Designing a minibinder for a Chloroflexota transcriptional repressor

How can a small protein grip a surface where charged and oily groups lie side by side? This site on a transcriptional repressor from Chloroflexota mixes arginines and glutamates with tyrosines, small hydrophobic residues and a glycine-rich loop, and a binder must make up for the water it displaces from each polar group. All structures and binding effects described here are inferred by computation, not observed in experiments.

Target sequence: MSCGQKLIAELRRQGYRLTPQREMIVEAVAHAGRHITAEEVLELVRTHSSAVNVATVYRTLELLARLGLVSRADLGGGSVTYACQAHGHHGHLVCTRCGTVTEVDSEAFATLEEQLRESFGFAPAARHFAVHGLCAGCRAELAQEAPQAPEPSPAACTE

Starting binder: DFIMERLKKEYNGAIIPAKSPKEVLQIIKKEMEKRGVEVESAFYDKSGGVLYLPYKDEEGRDELLLAEVSKEEENKYRVEILED

Predicted complex (target, then binder):
Amino acid sequence: MSCGQKLIAELRRQGYRLTPQREMIVEAVAHAGRHITAEEVLELVRTHSSAVNVATVYRTLELLARLGLVSRADLGGGSVTYACQAHGHHGHLVCTRCGTVTEVDSEAFATLEEQLRESFGFAPAARHFAVHGLCAGCRAELAQEAPQAPEPSPAACTE
Amino acid sequence: DFIMERLKKEYNGAIIPAKSPKEVLQIIKKEMEKRGVEVESAFYDKSGGVLYLPYKDEEGRDELLLAEVSKEEENKYRVEILED
Repeated sequence: MSCGQKLIAELRRQGYRLTPQREMIVEAVAHAGRHITAEEVLELVRTHSSAVNVATVYRTLELLARLGLVSRADLGGGSVTYACQAHGHHGHLVCTRCGTVTEVDSEAFATLEEQLRESFGFAPAARHFAVHGLCAGCRAELAQEAPQAPEPSPAACTE
Repeated sequence: DFIMERLKKEYNGAIIPAKSPKEVLQIIKKEMEKRGVEVESAFYDKSGGVLYLPYKDEEGRDELLLAEVSKEEENKYRVEILED
């Protein structure tokens, strides 16, 4: 079940009525795979419904954040972003080349958390991290790539 | 929460003397704090013209005050409280 499907199911379980617009908002934040602003969510939803306004987006994202279904982060300067928490207390290693996601226990970050606490006096509030990089397979493939080939078509993955 | 219900009634449709939407945000934030409301990180979203003021209710639960702000005239801004 996708993060979006889990969020929608939980909202319905809590008794919330979900309009098509609110479902689109939930799906947009779930598919982002990163922290996303309300304006970015609005832009994504407006490809399907031009009537959606930013107030609807803020209310939906706040509801999700209040219920603990998305994480909310203040980036400073008055910017608020949101990310899906469908996988509970797990970290994710996301390969930016092949898209493979490796789930790791939050304990994989325990040493980092301890170092942040001991060295900087910082106590992280969230244990749900997404770390983007290259998996071992893609690192090996890039190390072996020598010729300057034409760039592959991005559309080849949409079939 | 009686405090926030009264504040919302006072500000909905109000015209606030202010030089900018960010100043309107600070005015409302300070008024909430003066009334004992714990306001968290608040911001102004320029693209939507929306003030976002997260706060804690009397029971410590996370709540959100949303308000649309628009320029009424030089040094005056209109505030509309957004409810769902």

Each mutant is made from the best design so far and compared with it. Residues belong to the binder unless identified as the target's.

1. What does S47Y do in a binder loop? Result: Predicted affinity is essentially unchanged. Serine only grazes target E39, whereas tyrosine rests against target T37 and S79 and hydrogen-bonds to the latter, as K46 now does too. The added contacts bring no clear benefit, so serine stays.

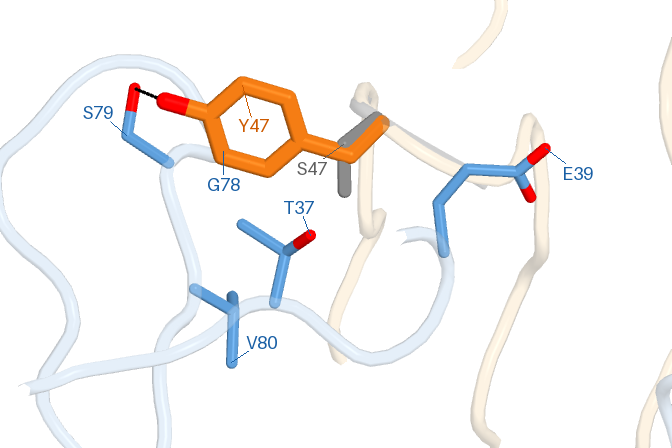
S47Y near target T37, E39 and S79, with the old binder overlaid on the new pose, the old side chain gray, the new one orange and target residues blue. Only one of the repeated predictions is pictured each time, with dashes for its possible hydrogen bonds; the text counts only contacts that most of the models share.

2. How does P54W fare in the third strand? Result: It is predicted to boost binding greatly and is kept. Proline has no lasting target contact, while tryptophan lies against target E62 and R66 and hydrogen-bonds to the glutamate. D84 gains a salt bridge to target R59, although hydrogen bonds from D45 to target Y58 and from Y52 to target E62 disappear. The broad ring probably covers unused surface, and removing proline may also steady the strand.

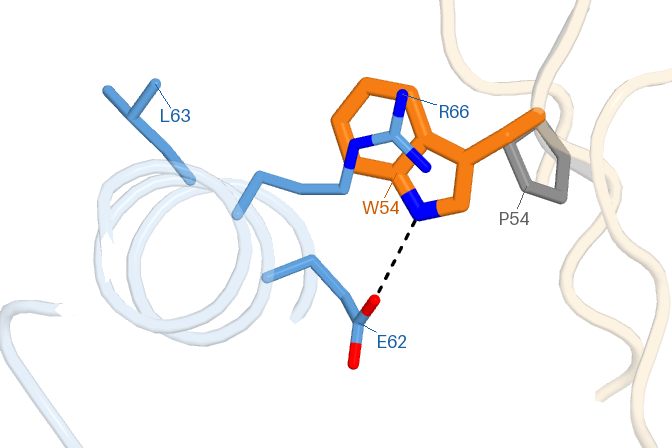
P54W beside target E62, L63 and R66, with the old binder overlaid on the new pose.

3. What about Y52L, on the same strand? Result: The calculation strongly favors it, and it is carried forward. Both side chains touch target Y58 and E62, but with leucine in place, D45 regains its hydrogen bond and packing with target Y58, and L82 reaches target V54. The smaller residue may let its neighbors settle closer.

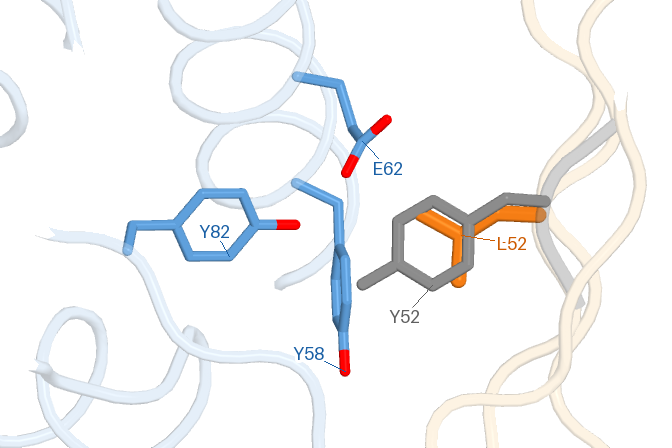
Y52L with target Y58, E62 and Y82.

4. What follows from L66F in the fourth strand? Result: It is expected to hurt, so leucine remains. Leucine sits against target A55, Y58 and R59, and phenylalanine trades the arginine contact for target V54. Meanwhile L82 loses that same valine and S47 loses target T37, suggesting that the larger ring displaces other groups.

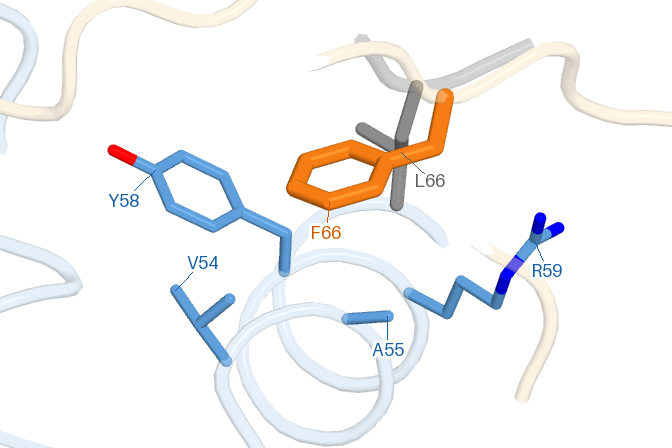
L66F with target V54, A55, Y58 and R59.

5. Does S41E, in the second strand, make a difference? Result: Predicted affinity increases, and this mutant becomes the best design so far. Serine has no stable partner on the target, but glutamate forms salt bridges with target R66 and R72. Its greater reach and negative charge plausibly account for the gain.

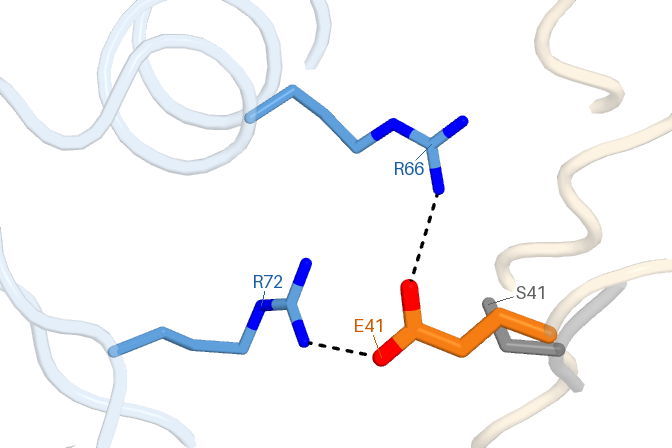
S41E with target R66 and R72.

6. How does D45F, farther along that strand, affect binding? Result: It is predicted to be very harmful and is dropped. Aspartate hydrogen-bonds to target Y58 and the backbone of target V80. Phenylalanine still touches both but cannot make those bonds, and S47 and L52 lose packing as well. A small polar anchor seems to matter more here than hydrophobic area.

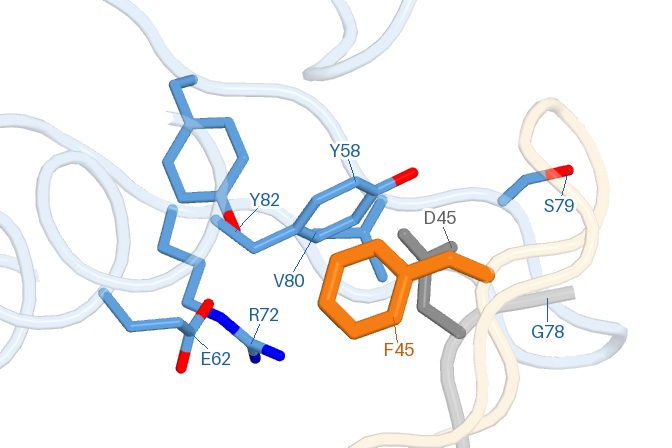
D45F among target Y58, R72, V80 and Y82.

7. What happens with D84E at the binder's C-terminus? Result: The calculation shows no real preference, and aspartate is retained. Either acid pairs with target R22 and R59. Glutamate adds a hydrogen bond to target T56, but E83 loses its salt bridge to target R59, so the changes may cancel.

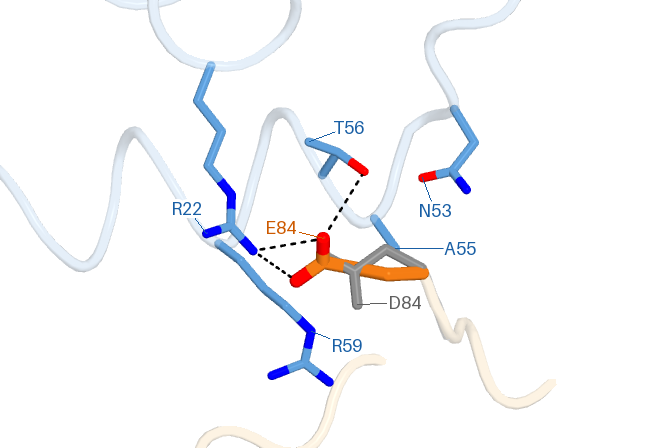
D84E with target R22, A55, T56 and R59.

8. What is the effect of D45W? Result: Predicted affinity decreases sharply, so aspartate stays. Tryptophan lies against target Y58, R72 and V80 without the aspartate's hydrogen bonds. Although S47 gains bonds to the backbone of target G78, E41 loses its salt bridge to target R72 and F43 parts from target V80. Both aromatic replacements thus appear to sacrifice the anchor and disturb its surroundings.

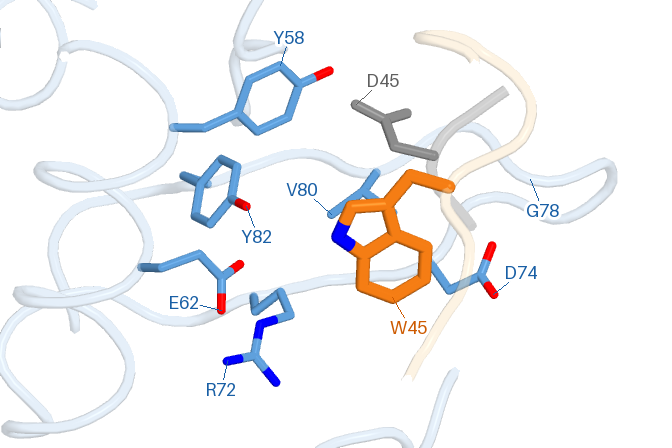
D45W among target Y58, R72, G78 and V80.

9. Does the loop substitution K46T change anything? Result: It is predicted to be harmless but no improvement, and is not adopted. Threonine preserves the backbone-to-backbone hydrogen bond with target G78 and adds bonds to the main chain of target G77, G78 and S79. S47 slips away from target S79, perhaps offsetting them.

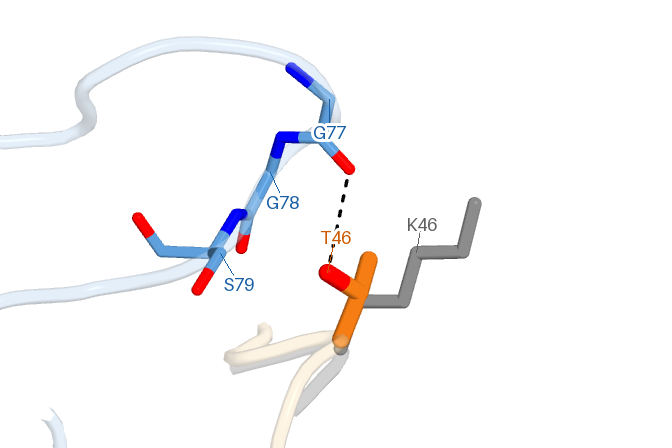
K46T with target G77, G78 and S79.

10. And K46R at the same position? Result: Expected binding stays about level, and lysine remains. Arginine adds a hydrogen bond to the backbone of target G77, while S47 again loses target S79. Lysine, threonine and arginine all share the main-chain bond to target G78, which may explain why the side chain matters little.

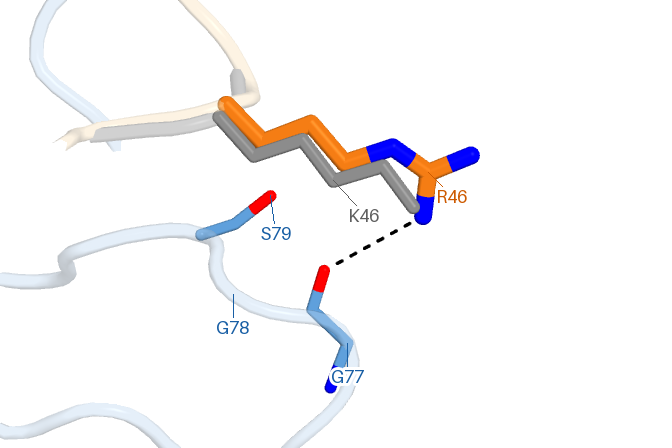
K46R with target G77, G78 and S79.

11. What does F43P do in the second strand? Result: It is strongly disfavored by the calculation and discarded. Phenylalanine leans on target R72 and V80, whereas proline only brushes the arginine. Proline also restricts the backbone and lacks the amide hydrogen used in strand pairing, so it may distort the sheet.

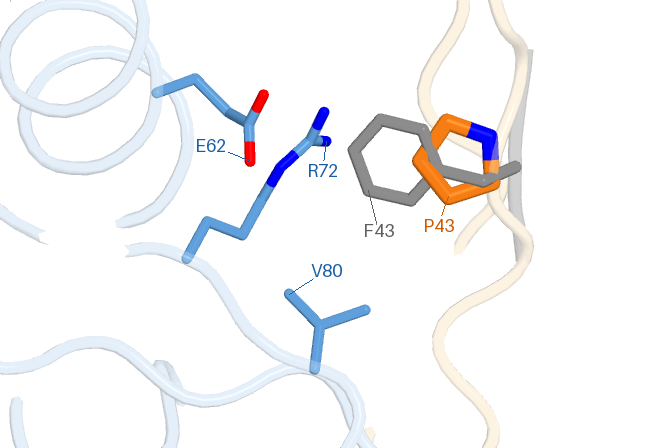
F43P with target E62, R72 and V80.

12. How does F43I compare? Result: Predicted affinity hardly moves, and phenylalanine is kept. Isoleucine makes only glancing contact with target R72 and V80, so the ring's packing appears dispensable. Since isoleucine suits strands, this points to the backbone as the likelier source of proline's penalty.

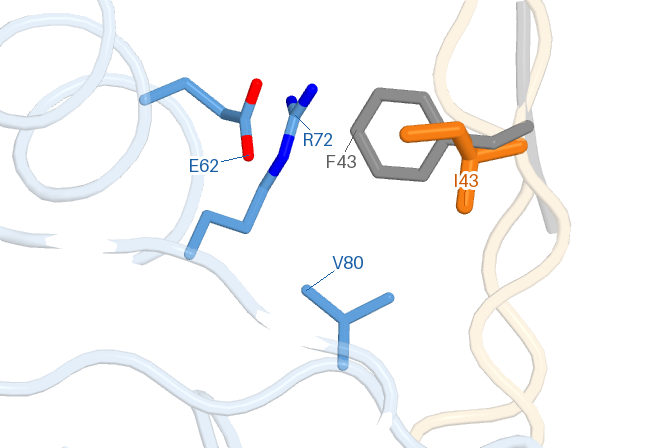
F43I with target E62, R72 and V80.

13. What comes of I3N in the first helix? Result: It is expected neither to help nor to hurt, and isoleucine stays. Neither residue makes sustained contact with the target, which fits the neutral outcome.

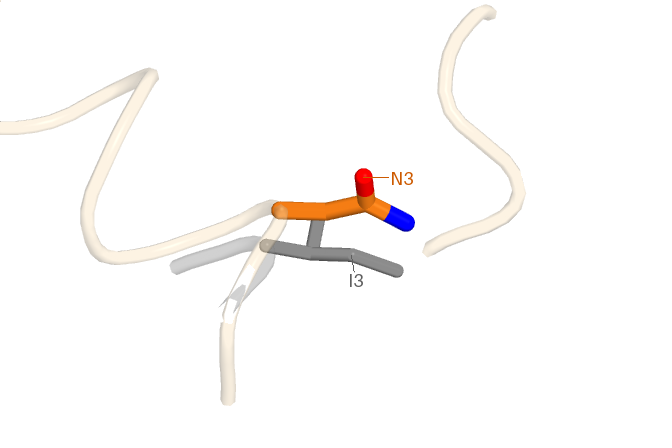
I3N, with no target residue near enough to be drawn.

14. What does L52Y do now that E41 is present? Result: Restoring tyrosine is predicted to diminish binding, so leucine holds its place. Tyrosine still meets target Y58 and E62, but D45 loses its hold on target Y58, and L82 shifts from target V54 to target Y58. This largely reverses the changes in mutant 3, again suggesting that bulk here unsettles the neighbors.

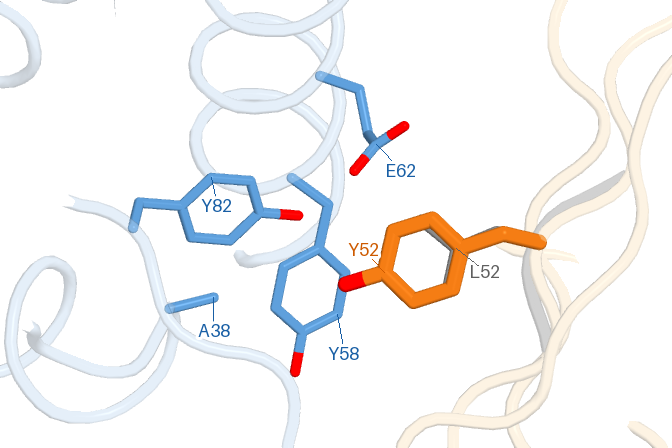
L52Y with target A38, Y58, E62 and Y82.

15. Does E40D, in the second strand, matter? Result: Computed binding is much the same, and glutamate remains. Both acids form a salt bridge with target R66, so the pairing seems to tolerate a shorter side chain.

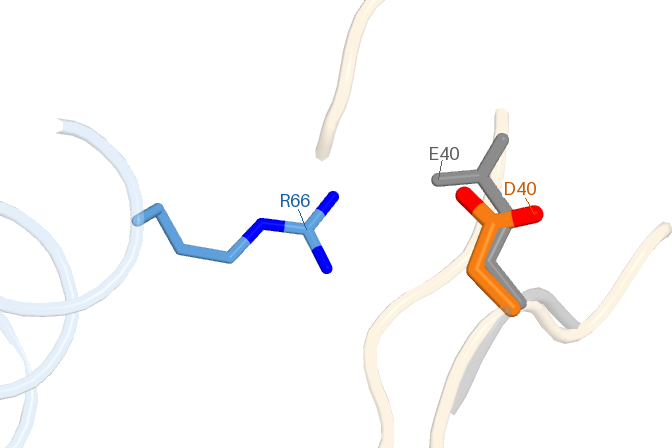
E40D with target R66.

16. How does L64N fare in the fourth strand? Result: It is predicted to be harmful and is set aside. Leucine lies against target R59 and E62 and bonds to the arginine through its backbone. Asparagine still touches and hydrogen-bonds to the arginine but loses the glutamate. L52 also loses target Y58, and K56 approaches the like-charged target R66. Leucine probably suits the hydrocarbon stems of these charged target residues better than an amide does.

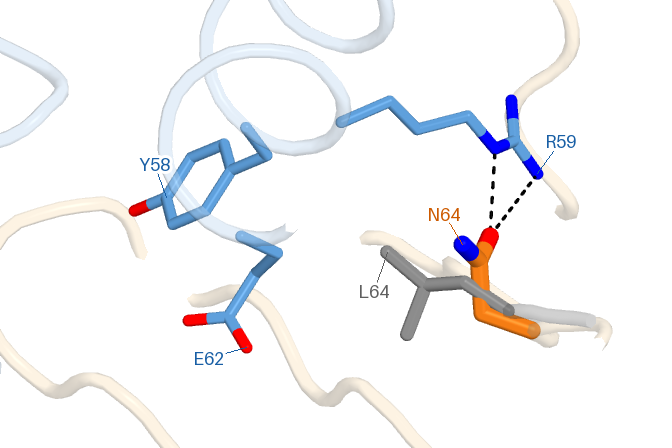
L64N with target Y58, R59 and E62.

The best design overall carries P54W+Y52L+S41E. The calculation favors it strongly over the start and models its interface with confidence.

Final binder: DFIMERLKKEYNGAIIPAKSPKEVLQIIKKEMEKRGVEVEEAFYDKSGGVLLLWYKDEEGRDELLLAEVSKEEENKYRVEILED

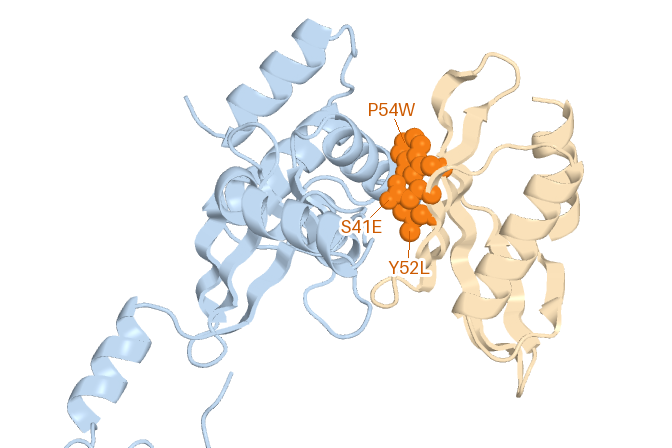
The whole final complex, with the target pale blue, the binder pale orange and the side chains of P54W+Y52L+S41E as orange spheres.

What does this target want from a binder? The predictions favor a hydrophobic sheet face, with V50, L52, L64 and L66 covering the helix that bears target Y58, R59 and E62, and tryptophan at binder position 54 extending to target R66. Beside this patch they favor a small hydrogen-bonding residue, D45, against target Y58 and the backbone of target V80.

Around the edge, the preferred design offers acids to arginines: E41 to target R66 and R72, and either aspartate or glutamate at binder positions 40 and 84. Binder positions 46 and 47 tolerate the substitutions tried, but extra contacts there earn no predicted gain. The changes to avoid in the binder are aromatic rings at 45, 52 and 66, proline at 43 and asparagine at 64.